The target is an LTD domain-containing protein from Candidatus Saccharibacteria.

Target sequence: MSNFPVVRVERVDVRNESASKIDVWARIKNESDRQVKVVSWEYLGNMRNESHTLNPGNTVDVMLYSGAPKNYPDQMYIRYEAEHDGGRHYFLARHQAKFDERYNNDTKWYRPSDWMEFQRVDRGN

Starting nanobody, numbered sequentially along the chain: QVQLVESGGGLVQPGGSLRLSCAASGFTFSDSFLSWVRQAPGEGFEWVSSIYSSGNTLDGDSAKGRFTTSRDDAKNTLYLQMSNLQPEDTGVYYCATLVSLGEFRRKLSWGQGTQVTVSS

Predicted complex (target, then binder):
Amino acid sequence: MSNFPVVRVERVDVRNESASKIDVWARIKNESDRQVKVVSWEYLGNMRNESHTLNPGNTVDVMLYSGAPKNYPDQMYIRYEAEHDGGRHYFLARHQAKFDERYNNDTKWYRPSDWMEFQRVDRGN
Amino acid sequence: QVQLVESGGGLVQPGGSLRLSCAASGFTFSDSFLSWVRQAPGEGFEWVSSIYSSGNTLDGDSAKGRFTTSRDDAKNTLYLQMSNLQPEDTGVYYCATLVSLGEFRRKLSWGQGTQVTVSS
């Protein structure tokens, strides 16, 4: 049984913050031992379809939402494809973002919570 | 077709109260996570509060201590009871939900809003 191909949101960047709204960006990291292809991401029902091929350990920064309501509680959905158990399959990673907690205080970014769910899915978007 | 229709807005003096309603149809209301969001004139959207299917609530900073969110699953209706309203609460209030499209896909749906105006 091969290792599950893990893709993780490493951090969430908050940009253009006002009293009530933010632009939400995520750094997506391939934590697996194989190449993955990120094919879509979603926050607040805003799904974006865009392909990014990531070698093990590599990241990409993507915009999840422009002008999101500040602090709206939702999960971030990342869909990707990778080799697993002898075939190419789609996967979904779900992460909770905590926008009220600063990670290192030198920028407006947050560490997603440790809670995550991963599952195989039928399609990338 | 998903529909969300807000009502109950109006003109109120500072310190006053209003109760907003959101009539919903086209999705399974009792399973849903529902939210109130507002937009002040010339500003972006602000999350006000949310309620889980269990009835447990999450309150934003603007709502704590002043606003109470509730739901009536038999009537497919979300409520926002607002008290001690101030001019800064003026805006259009929307109810919103993430409607499942199957296969773990979701769409943010919201209504046309109801106007709340707080002025002396």

None of these binders was made or assayed; all structures and binding effects are predictions.

## Mutant 1: position 33

With Phe33→Val in place in the binder's CDR1, predicted binding rose sharply. Phe33 had rested against the target's Pro73, whereas the smaller valine made no consistent contact. Losing a contact does not itself explain a gain, though removing the bulky ring may have let neighbouring residues settle better. This mutant became the baseline.

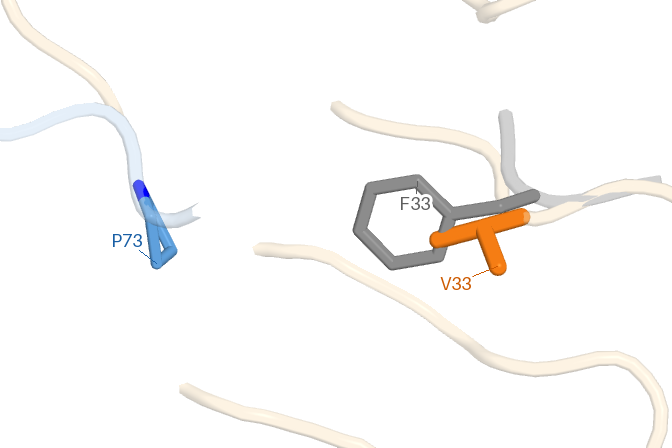
Phe33→Val beside the target's Pro73, with the old side chain in gray, the new one in orange and target residues in blue. Only one of the repeated predictions is pictured each time, with dashes for its possible hydrogen bonds; the description keeps to bonds found in a majority of the models.

## Mutant 2: position 103

The Glu103→Leu mutant, in CDR3, was predicted to be a much weaker binder than the baseline. Glu103 had formed a salt bridge with the target's Arg123 and a backbone hydrogen bond to its Arg79. Leucine only grazed Arg79, and the binder's Arg105 also lost touch with Arg123. In this arrangement of the loop, the acid probably helped hold CDR3 against a basic patch. Glu103 stayed.

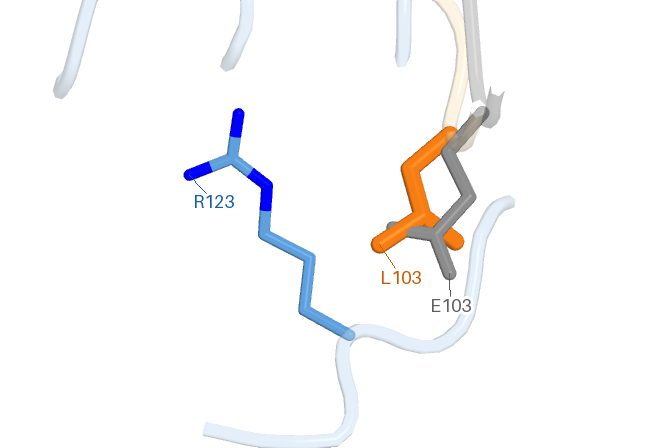
Glu103→Leu with the target's Arg123.

## Mutant 3: position 104

Given Phe104→Ile in CDR3, modelled binding dropped steeply. Phe104 had lain against the target's Tyr77, Leu92 and Gln119, with its backbone hydrogen-bonded to Arg79. The mutant could not be placed reliably on the target. Isoleucine is also hydrophobic, but from this position it probably could not cover the same surface as a flat ring. The baseline was unchanged.

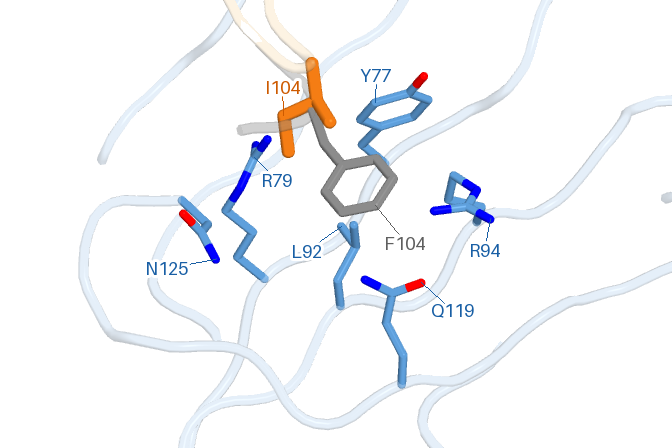
Phe104→Ile with the target's Tyr77, Arg79, Leu92, Arg94, Gln119 and Asn125.

## Mutant 4: position 98

The computed effect of Leu98→Val in CDR3 was inconsequential. Both side chains touched the target's Leu44, so the shorter one seemed sufficient for this hydrophobic contact. Elsewhere, the binder's Glu103 lost its bonds to the target's Arg79 and Arg123, while the binder's Arg105 moved away from the like charge of Arg123, changes that may have offset each other. The substitution was not adopted.

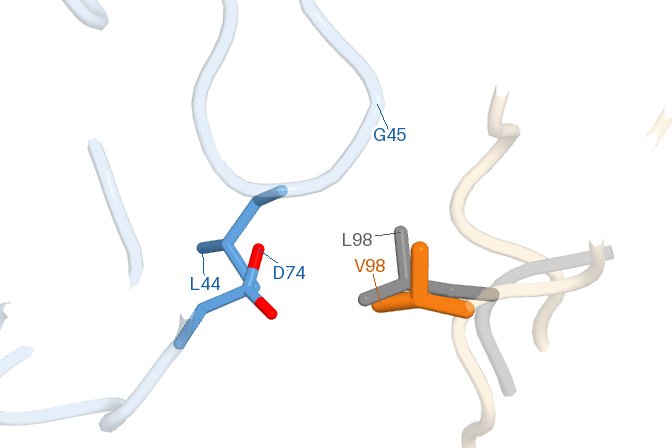
Leu98→Val with the target's Leu44, Gly45 and Asp74.

## Mutant 5: position 106

The Arg106→Tyr mutant, in CDR3, was expected to bind far less tightly than the baseline. Arg106 had formed salt bridges with the target's Glu42 and Asp74, donated a hydrogen bond to the Gln75 backbone and leaned on Tyr77. The mutant docked differently, with the tyrosine against the target's Met1 and Phe4 and a backbone hydrogen bond to Phe118. Leaving the acidic pair without its positive partner probably undid the original pose. Arg106 was kept.

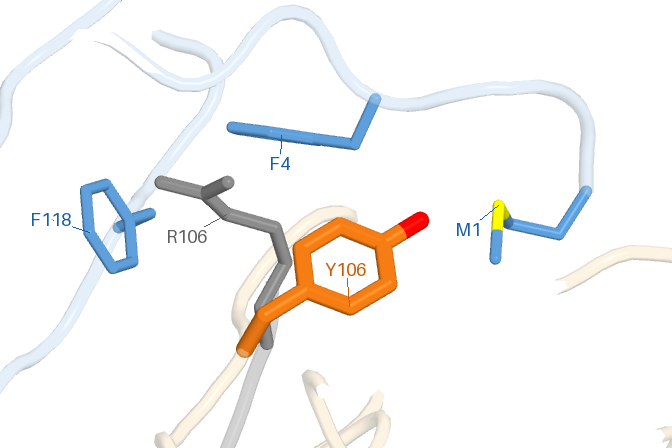
Arg106→Tyr with the target's Met1, Phe4 and Phe118, the old binder laid onto the new pose.

## Mutant 6: positions 35, 96, 103 and 108

With Ser35→Leu in CDR1 and Ala96→Phe, Glu103→Trp and Leu108→Val in CDR3, predicted binding fell heavily, and no dependable pose emerged. Ser35 had hydrogen-bonded to the target's Tyr72, which the binder's Ala96 and Leu108 also brushed. Larger residues at 35 and 96 may have crowded that ring, and tryptophan could not replace the salt bridge from Glu103 to the target's Arg123. No single substitution could be blamed, and none was kept.

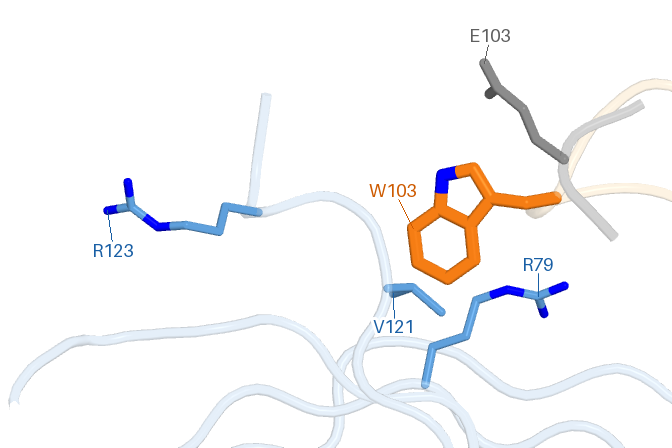
Glu103→Trp with the target's Arg79, Val121 and Arg123.

## Mutant 7: positions 98, 101, 103 and 104

The mutant combining Leu98→Val, Leu101→Lys, Glu103→Leu and Phe104→Ile, all in CDR3, was predicted to be a much stronger binder than the baseline. The pose shifted. Leu103 gave up the salt bridge to the target's Arg123 but kept the backbone hydrogen bond to Arg79 and packed against Leu92, previously a partner of Phe104. Ile104 moved to the target's Asn125. Val98 still touched the target's Leu44, and position 101 made no lasting contact before or after.

The binder's Arg105 took over the salt bridges to the target's Glu42 and Asp74 from Arg106, as though this stretch of the loop had slid by one residue. That could explain why Glu103→Leu and Phe104→Ile, each harmful alone, suited this combination. Leu101→Lys was never tried separately, so its share was unknown. All four were carried forward as the new baseline.

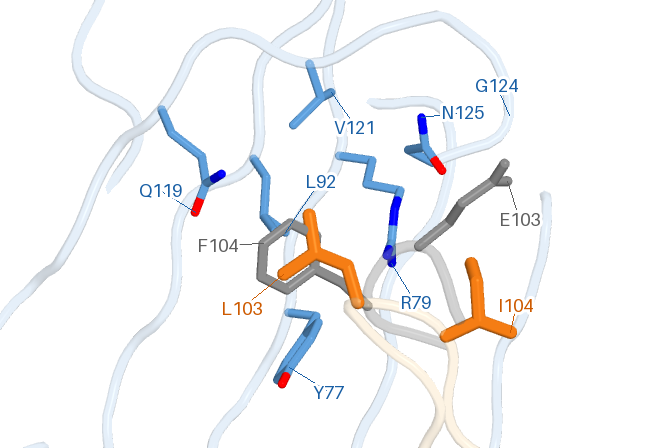
Phe104→Ile and Glu103→Leu with the target's Tyr77, Arg79, Leu92, Gln119, Val121, Gly124 and Asn125.

## Mutant 8: positions 98, 103, 105 and 108

Given Val98→Pro, Leu103→Ser, Arg105→Gly and Leu108→Ile, computed binding dropped a long way, with no trustworthy placement on the target. Glycine removed the charge that had paired with the target's Glu42 and Asp74, and serine removed the hydrophobic partner of its Leu92. Val98 and Leu108 had both touched the target's Leu44, with Leu108 also reaching Pro69 and Tyr72. Any of these changes could have contributed, and the baseline stood.

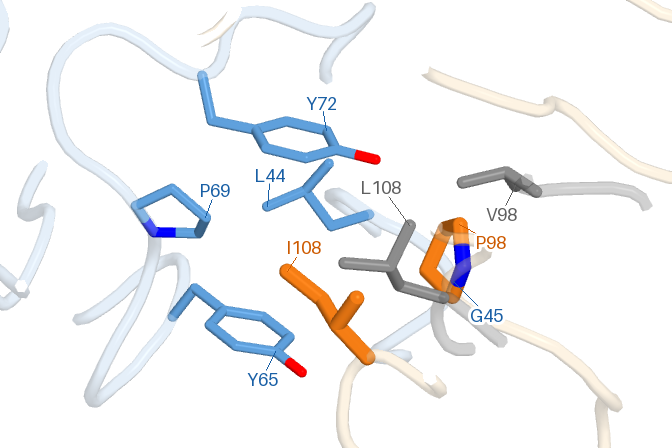
Leu108→Ile and Val98→Pro with the target's Leu44, Gly45, Tyr65, Pro69 and Tyr72.

## Mutant 9: position 103

Leu103→Arg was predicted to be detrimental. The leucine's packing against the target's Leu92 and its backbone hydrogen bond to Arg79 gave way to a glancing contact with Asn125, which the binder's Ile104 no longer packed against. A long, positively charged side chain was probably a poor match for a hydrophobic spot beside the target's own arginines. Leu103 was retained.

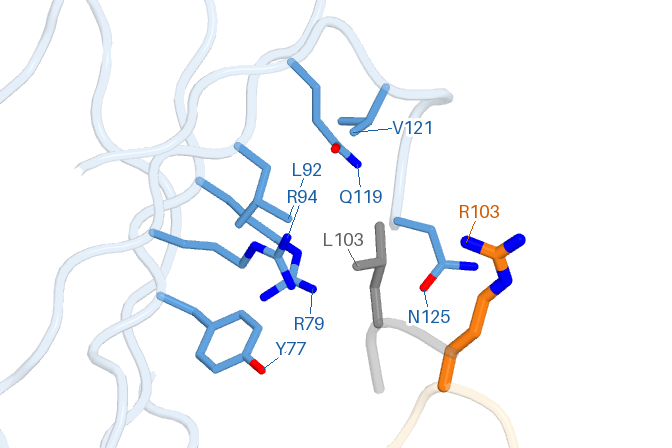
Leu103→Arg with the target's Tyr77, Arg79, Leu92, Arg94, Gln119, Val121 and Asn125.

## Mutant 10: position 35

The Ser35→Val mutant was expected to bind much less tightly than the baseline. Ser35 had both touched and hydrogen-bonded to the target's Tyr72, and with valine no reliable complex was found. Valine lacks the hydroxyl and adds branched bulk, so the site appeared to need a small polar residue, consistent with the result when leucine was there in mutant 6. Ser35 stayed.

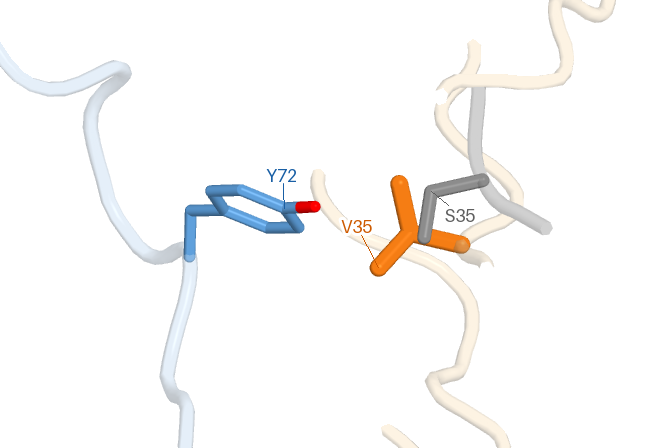
Ser35→Val with the target's Tyr72.

## Mutant 11: position 58

With Leu58→Asn in place in CDR2, modelled binding fell sharply, and the binder's position became uncertain. Leu58 had packed against the target's Pro73. Asparagine is similar in size but polar, and probably made a poor partner for the nonpolar proline ring, especially with the Phe33 contact already gone. The substitution was discarded.

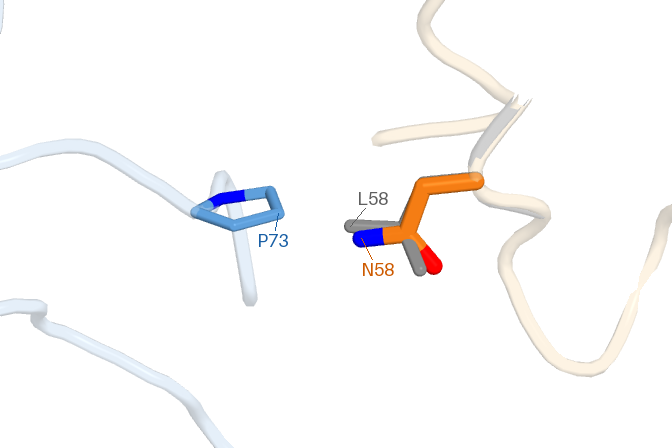
Leu58→Asn with the target's Pro73, the mutant laid onto the earlier design's pose.

## Mutant 12: positions 98, 104, 106 and 107

The mutant carrying Val98→Phe, Ile104→Gln, Arg106→Leu and Lys107→Met was predicted to be by far the weaker binder, and it had no convincing pose. In the baseline, Val98 and Ile104 touched the target's Leu44 and Asn125 respectively, while Arg106 now only skimmed Leu44 and Gly45. Lys107 lay along the target's Gly45, Asn46 and Tyr65, sharing a backbone hydrogen bond with Gly45. Extra bulk at 98 or the loss of two positive charges may have mattered, but the effects could not be separated. None was adopted.

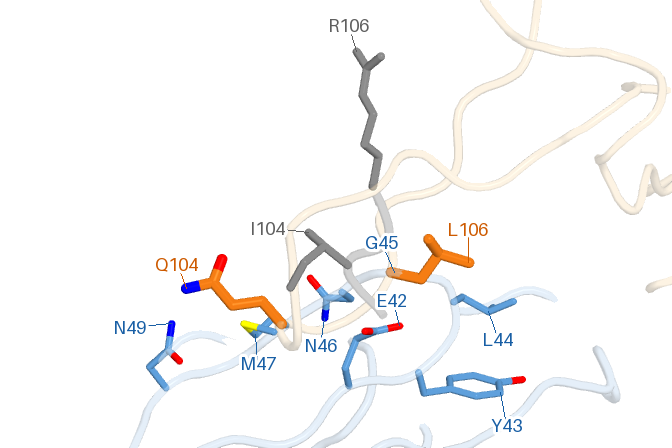
Ile104→Gln and Arg106→Leu with the target's Glu42, Tyr43, Leu44, Gly45, Asn46, Met47 and Asn49, the mutant laid onto the earlier design's pose.

## Mutant 13: position 103

Given Leu103→Ile, predicted binding dropped. Isoleucine preserved both the backbone hydrogen bond to the target's Arg79 and the packing against Leu92, and the binder's framework Gly44 even gained a backbone hydrogen bond with the target's Ala19. The contacts therefore did not account for the decline. Branching closer to the backbone may have fitted the loop less comfortably. The baseline kept its leucine.

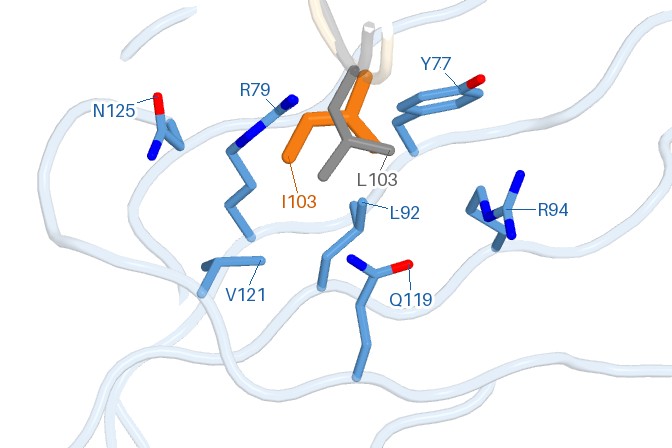
Leu103→Ile with the target's Tyr77, Arg79, Leu92, Arg94, Gln119, Val121 and Asn125.

## Mutant 14: position 98

The computed effect of Val98→Pro was strongly detrimental. Valine had packed against the target's Leu44, while the proline mutant could not be docked with any certainty. Proline removes a backbone hydrogen-bond donor and restricts the chain, so it probably distorted the base of CDR3. This substitution could by itself have accounted for the loss in mutant 8, although that did not clear the other three. Val98 remained.

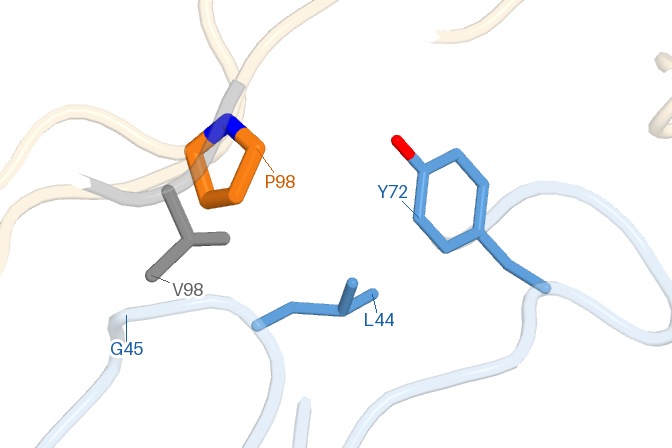
Val98→Pro with the target's Leu44, Gly45 and Tyr72.

## Mutant 15: positions 98, 104, 105 and 108

The mutant with Val98→Ile, Ile104→Thr, Arg105→Ile and Leu108→Ile was expected to bind far more weakly than the baseline, and its pose was unresolved. Arg105 had engaged the target's Glu42, Asp74, Tyr77 and Gln75 backbone, and isoleucine could supply neither its charge nor its side-chain hydrogen bonds. That was a plausible cause, but the residues facing the target's Leu44 and Asn125 had changed too. The baseline was retained.

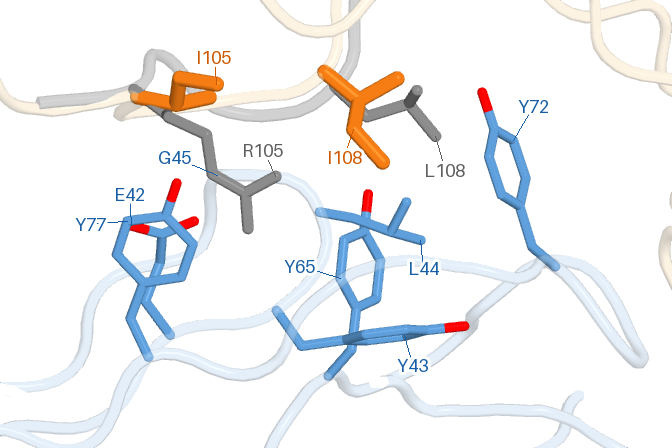
Arg105→Ile and Leu108→Ile with the target's Glu42, Tyr43, Leu44, Gly45, Tyr65, Tyr72 and Tyr77, the mutant laid onto the earlier design's pose.

## Mutant 16: positions 53, 100, 104 and 108

With Ser53→Asp in CDR2 and Ser100→Gly, Ile104→Trp and Leu108→Ile in CDR3, predicted binding fell steeply, again without a credible pose. Neither serine had made a persistent target contact. Tryptophan may have been too large beside the target's Asn125, or isoleucine may have upset the packing and backbone hydrogen bond between Leu108 and the target's Leu44. Leu108→Ile was never tried alone, so its role stayed unproven. All four were discarded.

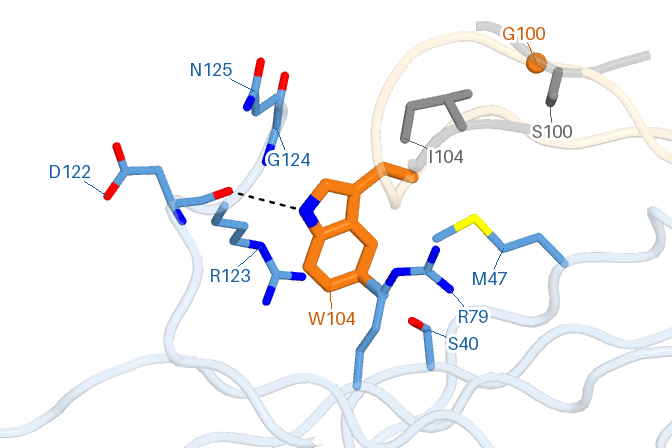
Ile104→Trp and Ser100→Gly with the target's Ser40, Met47, Arg79, Asp122, Arg123, Gly124 and Asn125.

## Mutant 17: position 104

The Ile104→Ala mutant was predicted to be a much weaker binder than the baseline. Ile104 had packed against the target's Asn125, and alanine made no stable contact. The penalty was large for so modest a contact, suggesting that isoleucine also helped shape the loop between the binder's Leu103 and Arg105. Ile104 was kept.

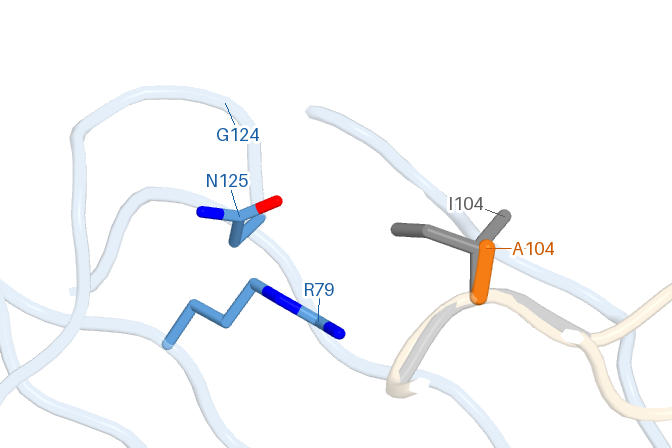
Ile104→Ala with the target's Arg79, Gly124 and Asn125.

## Overall best design

The best design was mutant 7, carrying Phe33→Val, Leu98→Val, Leu101→Lys, Glu103→Leu and Phe104→Ile. It was predicted to bind far better than the starting nanobody, with a confidently modelled interface.

Final sequence: QVQLVESGGGLVQPGGSLRLSCAASGFTFSDSVLSWVRQAPGEGFEWVSSIYSSGNTLDGDSAKGRFTTSRDDAKNTLYLQMSNLQPEDTGVYYCATVVSKGLIRRKLSWGQGTQVTVSS

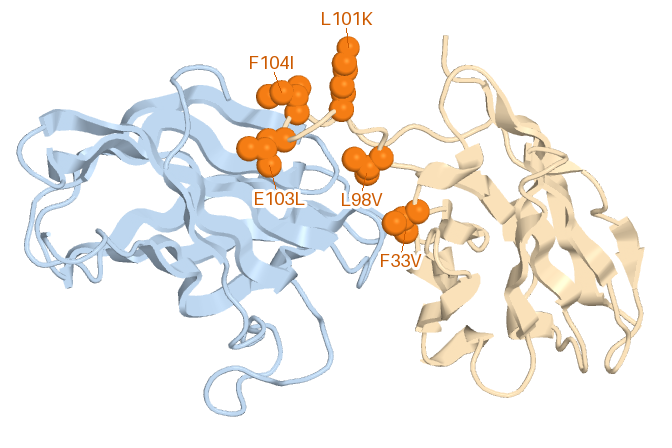
The final complex, with the target in pale blue, the binder in pale orange and side chains that differ from the start as orange spheres.

## What the target wants

The predictions favored a largely hydrophobic cradle for the target's loop from Pro69 to Pro73, formed by the binder's framework residues Val37, Phe45, Trp47 and Trp110, which were never varied. Beside it, they favored a small hydroxyl at binder position 35 for the target's Tyr72, leucine at 58 for Pro73, and valine over phenylalanine at 33.

In CDR3, they favored an arginine reaching the target's Glu42 and Asp74, supplied first by position 106 and finally by 105. The final pose also used Leu103 against the target's Leu92, Ile104 against Asn125, and a modest aliphatic residue at 98 against Leu44. The binder's Lys107 and Leu108 added packing and backbone hydrogen bonds to the target's Gly45 and Leu44.

The predictions argued against leaving the acidic pair unpartnered, and against valine at binder position 35, asparagine at 58, proline at 98, arginine or isoleucine at 103, and alanine at 104. Preferences at 103 and 104 depended on the rest of the loop, so they favored choosing those residues together with their neighbours.